Researcher: The target is a CENP-V/GFA domain-containing protein from Roseobacteraceae.

Its sequence is: MEELNGRCLCGQVTWTSEGTVLWSGICHCESCRRANAAPMVPFFGVPRAELRINGRLSTYASSVGVERGFCAECGAPVYYKNEKWPEETHLMSLTLDDPNRVPPREHYHWAERVVWEGGAAFLPKHDASAETTK

The starting nanobody, numbered sequentially along its chain, is: QVQLQESGGGLVQAGGSLRLSCTTSGFTIPPYYISWFRQAPGEEREFVGAILVARGSTYYADSVKGRFTISRDNAKNTFYLQMNSLKTEDTAVYYCAARVSGSGGPFSSYYWGQGTQVTVSS

Predicted complex (target, then binder):
Amino acid sequence: MEELNGRCLCGQVTWTSEGTVLWSGICHCESCRRANAAPMVPFFGVPRAELRINGRLSTYASSVGVERGFCAECGAPVYYKNEKWPEETHLMSLTLDDPNRVPPREHYHWAERVVWEGGAAFLPKHDASAETTK
Amino acid sequence: QVQLQESGGGLVQAGGSLRLSCTTSGFTIPPYYISWFRQAPGEEREFVGAILVARGSTYYADSVKGRFTISRDNAKNTFYLQMNSLKTEDTAVYYCAARVSGSGGPFSSYYWGQGTQVTVSS
């Protein structure tokens, strides 16, 4: 298995995993939507023993036994831990250096989805902005 | 039917050692973890450690790190918890548990054994 690598927006937080992927999916629950300010959140599980995270993290205990980690500098969400499953850590898929390495395989909490997301593909598309600033 | 059976529990003096066994059967899909938990009277079940079955990687709770070791036999249907330098606070019912890979993501449940009593006397 090939090593997996990722980072936050600013690069202060990095992570490396040995390559085992336990599961991968898209969460629609309200907590994930609020934690990421997004209509749905791709995330995946890795063995906790295979994961190393470096850099300055801040954490939030969103419920008993739950810890959400995010970059202390840029605020980008990085991980979710739940002590109900102490063997694994859940990583936000879009922190991957190559997000195509771990595509989602299923949806979680589908009933909580934002209703307009199914129609997003039919909205007008602009291939590039008139002014490019990132 | 998926079954996990613990054995090897008993009474041991503080500072001593004990080896627990977990014999597994009935899995149509191999488990990705075999994990050990323990529960003392009046307390919630506590994680002890786990082995990632395919790679042999292990992970331990801080309270047992350096004293407990998880291993697997050559037949690959029995897993061991070697407990060294035992303390009175290690007294508990010890359970082995399994999770299988597959769909359902973080929502899959553990399969549990019946537990085996470990008592550490001072």

Modeller: All structures and binding effects here are computed, not measured.

Researcher: Does binding rise after S108D, in the binder's CDR3?

Modeller: No, it is predicted to stay about flat. Serine and aspartate alike only graze target Trp85. The pose shifts, with binder Tyr33 trading target Pro47 for Leu22 and rearranging its hydrogen bonds, for no net benefit.

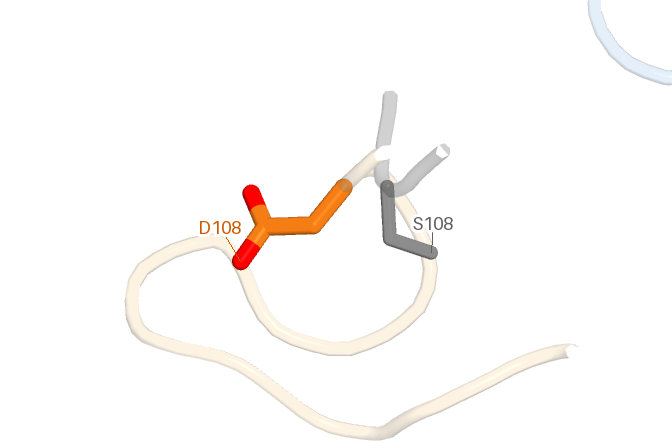
S108D, with the old binder laid onto the new pose and no target residue near enough to draw; close-ups show old side chains gray, new ones orange and target residues blue. Dashes in these pictures mark polar contacts in a single prediction; the text counts only contacts that most of the models share.

Researcher: What does R55Y, in CDR2, do to binding?

Modeller: It impairs predicted binding. Arg55 forms salt bridges with target Glu18 and Glu50 and rests against Met1. The mutant cannot be placed reliably, but losing a positive charge beside those acids is a likely cause.

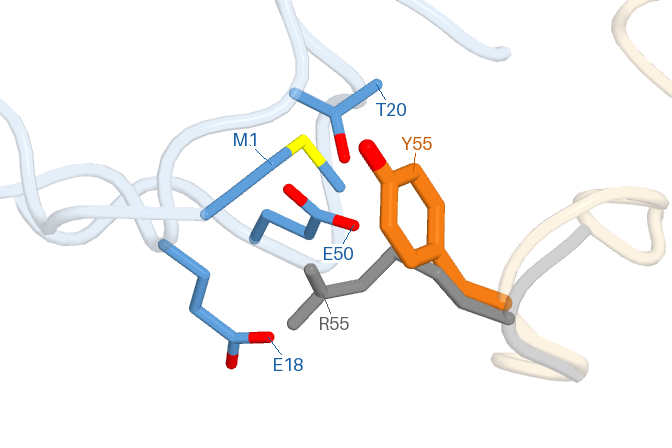
R55Y laid onto the earlier design's pose, with target Met1, Glu18, Thr20 and Glu50.

Researcher: Is S103Y, in CDR3, worth making?

Modeller: Not for binding; little change is expected. Ser103 has no lasting contact in this parent sequence, and the larger tyrosine only brushes target Glu106.

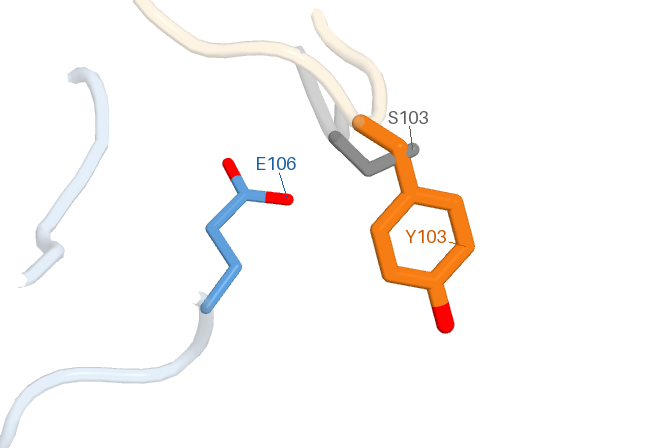
S103Y with target Glu106.

Researcher: Does the CDR3 mutant R99Q bind less or more tightly than the parent sequence?

Modeller: Far less tightly, by prediction. Arg99 lies against target Trp85 and forms a salt bridge with Glu88. Neutral glutamine cannot keep that charge pairing, which may explain the drop, though the mutant's pose is uncertain.

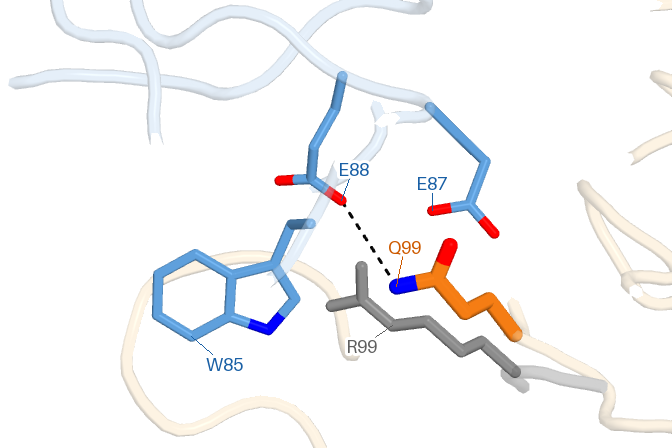
R99Q with target Trp85, Glu87 and Glu88.

Researcher: Does binding rise after S108R?

Modeller: Yes, it is predicted to rise, and S108R joins the parent sequence. Serine grazes target Trp85, while arginine grazes Trp23 as well. Its positive charge may suit this acidic site better than serine or aspartate does, but such faint contacts don't explain the gain.

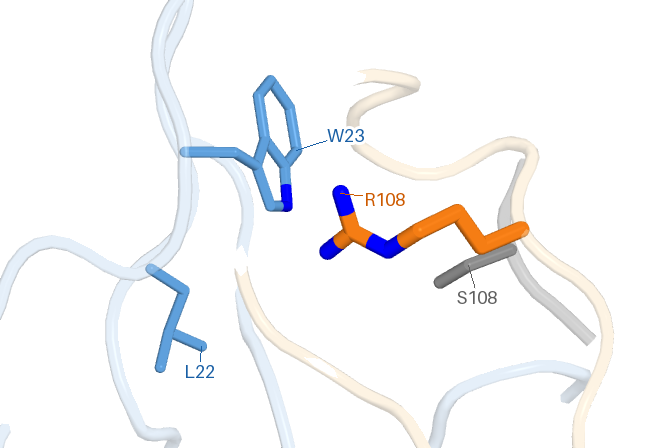
S108R with target Leu22 and Trp23.

Researcher: Explain what Y33F, in CDR1, does.

Modeller: It greatly enhances predicted binding and is carried forward. Tyr33 touches target Pro47 and Glu87 and hydrogen-bonds to the Glu87 backbone. Phenylalanine gives up that bond, keeps those neighbours and adds target Leu22. Elsewhere, binder Arg99 gains a salt bridge to target Glu87 and binder Phe107 meets target Trp85, while binder Pro106 leaves target Tyr108. A ring without the hydroxyl may settle better among the nonpolar side chains.

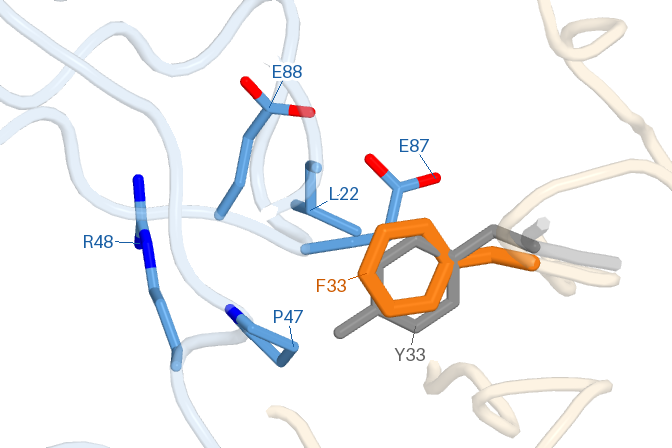
Y33F with target Leu22, Pro47, Arg48, Glu87 and Glu88.

Researcher: I'm thinking about A50N, in CDR2. Worth it?

Modeller: Probably not; binding is predicted to fall. Alanine and asparagine both sit against target Glu87, so the contacts give no clear reason. Space there may be limited.

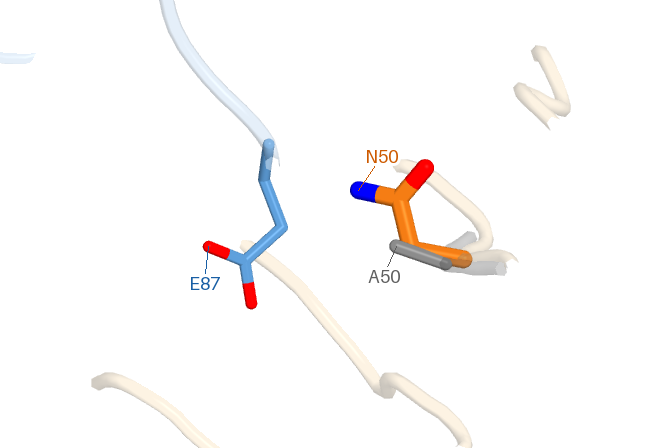
A50N with target Glu87.

Researcher: Does the R55Q mutant bind less or more tightly?

Modeller: Much less tightly, as modelled. Arginine's salt bridges to target Glu18 and Glu50 disappear, along with its Met1 contact, and glutamine merely skims Thr20. Binder Tyr59 gains a hydrogen bond to target Glu50, but packing is lost at target Pro47 and Glu87. Polarity seems no replacement for charge.

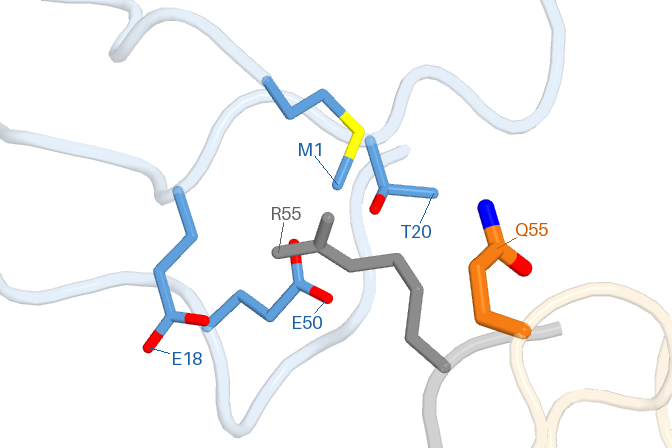
R55Q with target Met1, Glu18, Thr20 and Glu50.

Researcher: Does F107Y, in CDR3, raise binding?

Modeller: No, computed binding stays roughly level. Either ring lies against target Trp85, Tyr108 and His109. Tyrosine adds a hydrogen bond to His109, which perhaps only repays the cost of taking its hydroxyl out of water.

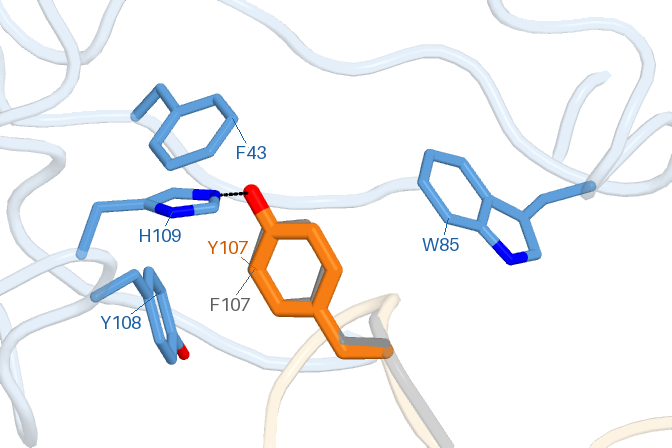
F107Y with target Phe43, Trp85, Tyr108 and His109.

Researcher: What is the effect of Y59E, in CDR2?

Modeller: It leaves predicted binding about unchanged. Tyr59 contacts target Arg48 and Ala49. Glutamate keeps only Arg48 and, despite the opposite charges, forms no salt bridge with it. The ring appears dispensable.

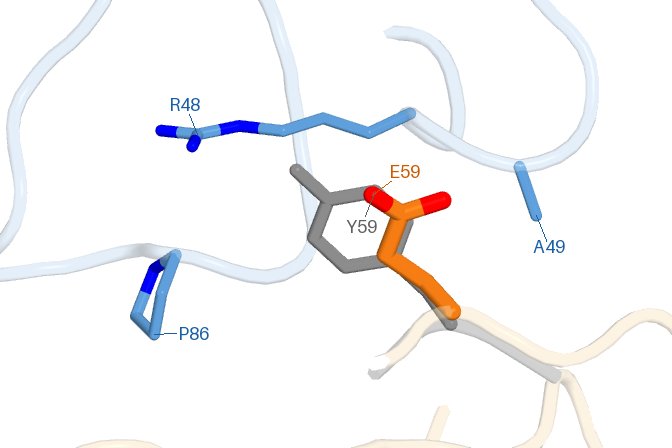
Y59E with target Arg48, Ala49 and Pro86.

Researcher: Would R55N be worthwhile?

Modeller: Probably not; binding is predicted to fall steeply. Where arginine pairs with target Glu18 and Glu50, asparagine scarcely reaches Thr20 and Glu50. Binder Arg99 also loses its salt bridge to target Glu87. As with tyrosine and glutamine, the missing charge is the likely problem.

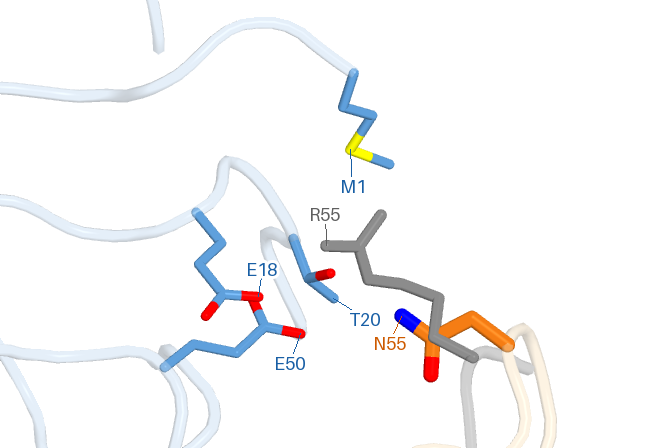
R55N with target Met1, Glu18, Thr20 and Glu50.

Researcher: Is the A50H mutant a weaker or stronger binder than the parent sequence?

Modeller: Far weaker, in the prediction. Histidine contacts target Glu87 just as alanine does. Together with the asparagine result, this suggests that larger side chains crowd that glutamate, although the contacts alone don't show it.

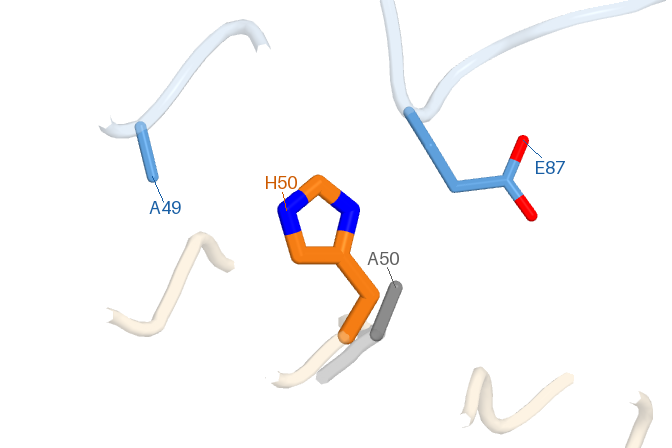
A50H with target Ala49 and Glu87.

Researcher: Does binding rise with Y110A, in CDR3?

Modeller: No, it is predicted to fall. Tyr110 leans on target Glu87 and hydrogen-bonds to it and to the Lys84 backbone, whereas alanine holds no stable contact. Binder Arg99 picks up a bond to that backbone but loses its salt bridge to target Glu88. The gains elsewhere apparently cannot replace the tyrosine.

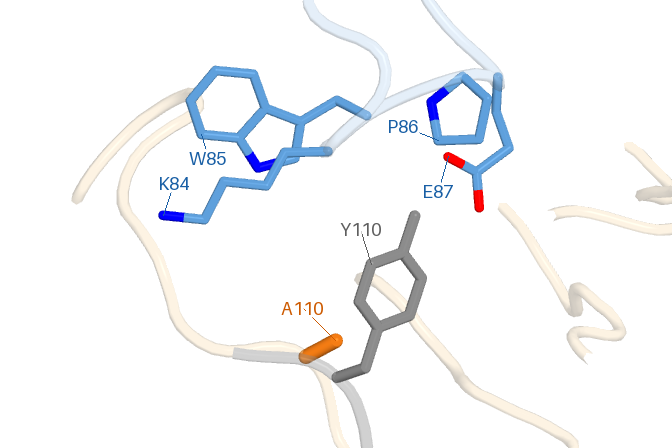
Y110A with target Lys84, Trp85, Pro86 and Glu87.

Researcher: Explain what Y32T, in CDR1, does to binding.

Modeller: It enhances predicted binding and enters the parent sequence. Tyr32 rests on target Leu22 and hydrogen-bonds to its backbone. Threonine hardly touches that leucine, but binder Ser101 now settles against it. The smaller side chain may let CDR3 approach more closely.

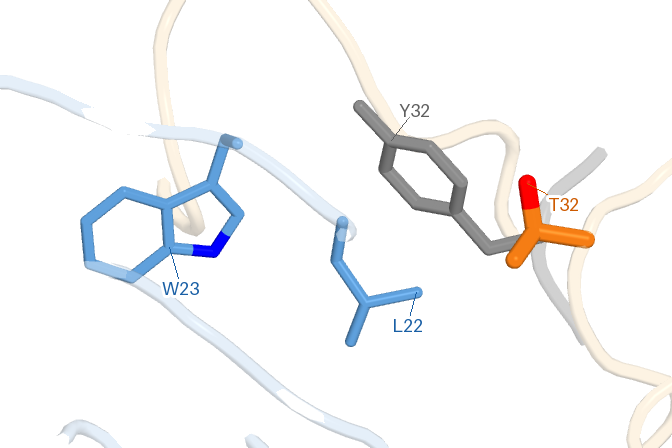
Y32T with target Leu22 and Trp23.

Researcher: Is the F33V substitution worth making?

Modeller: Probably not; weaker binding is expected. Phe33 spans target Leu22, Pro47 and Glu87, while valine keeps only Glu87. Some contacts form elsewhere, but binder Ser35 and Ala50 lose their hold on that glutamate. Being nonpolar seems insufficient without the ring's reach.

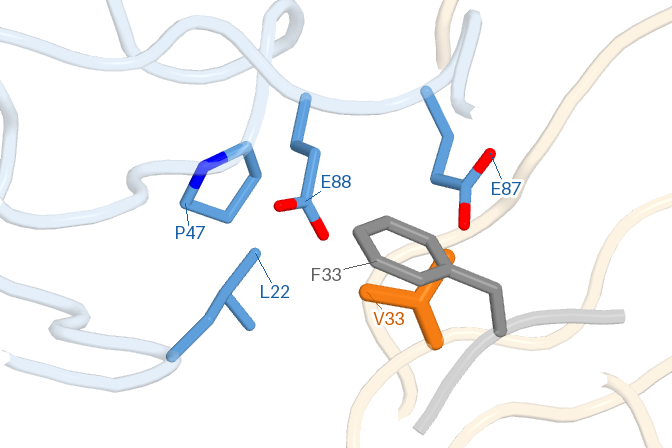
F33V with target Leu22, Pro47, Glu87 and Glu88.

Researcher: Does the CDR1 mutant S35K bind less or more tightly?

Modeller: Much less tightly, by prediction. Ser35 hydrogen-bonds to target Glu87. Lysine forms salt bridges with target Glu87 and Glu88, yet binder Phe33, Phe37 and Ala50 lose contact with target Pro47, Pro86 and Glu87, respectively. The long side chain probably disrupts a close fit, outweighing its favorable charge.

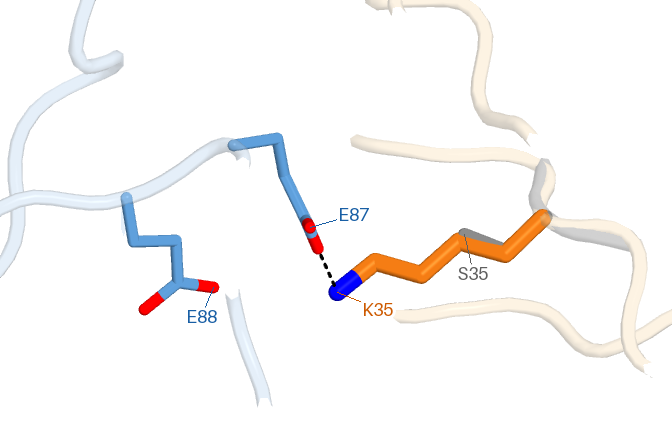
S35K, with the old binder laid onto the new pose, beside target Glu87 and Glu88.

Researcher: Does binding rise after S103R?

Modeller: No, it is predicted to stay about flat, so serine remains. In this parent sequence Ser103 hydrogen-bonds to target Glu106, while arginine only brushes that residue and makes no salt bridge. As with tyrosine, the position seems tolerant.

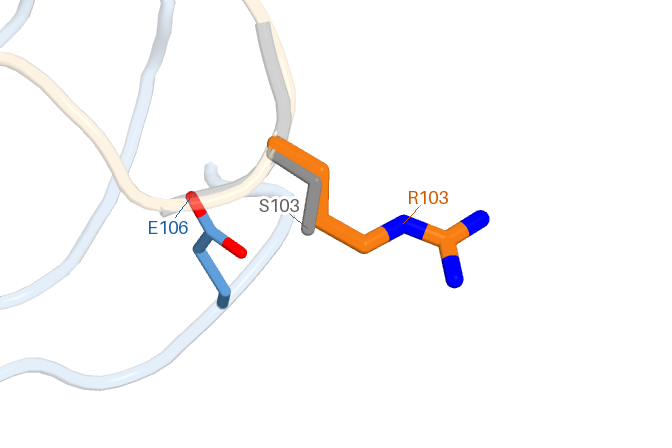
S103R with target Glu106.

Researcher: Which design ranks highest overall?

Modeller: Y32T/Y33F/S108R, which has a confidently modelled interface and far better predicted binding than the start.

Its sequence is: QVQLQESGGGLVQAGGSLRLSCTTSGFTIPPTFISWFRQAPGEEREFVGAILVARGSTYYADSVKGRFTISRDNAKNTFYLQMNSLKTEDTAVYYCAARVSGSGGPFRSYYWGQGTQVTVSS

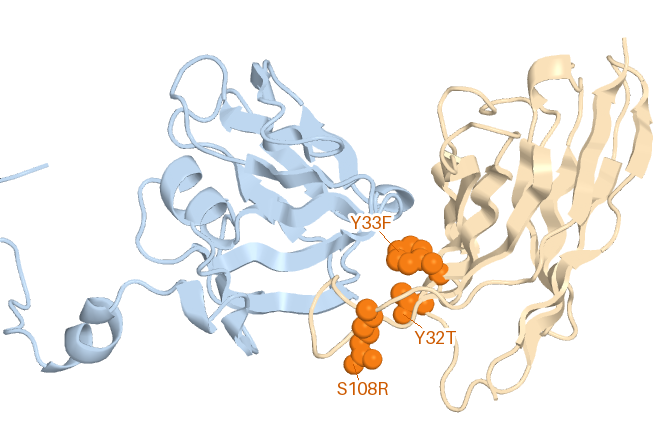
The final complex, with the target pale blue, the binder pale orange and the Y32T/Y33F/S108R side chains as orange spheres.

Researcher: What does this target want from a binder?

Modeller: The predictions favor a close fit around the target's Trp85 to Glu88 stretch. On the binder, that means Arg99 for charge pairing, Tyr110 for hydrogen bonds, and small side chains at Ser35 and Ala50. They also favor Arg55 facing target Glu18 and Glu50, and Phe33 reaching target Leu22 and Pro47. Binder Thr32 and Arg108 are preferred too, despite little direct contact.

Binder positions 59, 103 and 107 accept the substitutions tried without predicted benefit. The changes to avoid are neutralizing 55 or 99, enlarging 35 or 50, and removing the ring at 33 or 110. A new hydrogen bond or salt bridge does not ensure better predicted binding, especially when the surrounding packing suffers.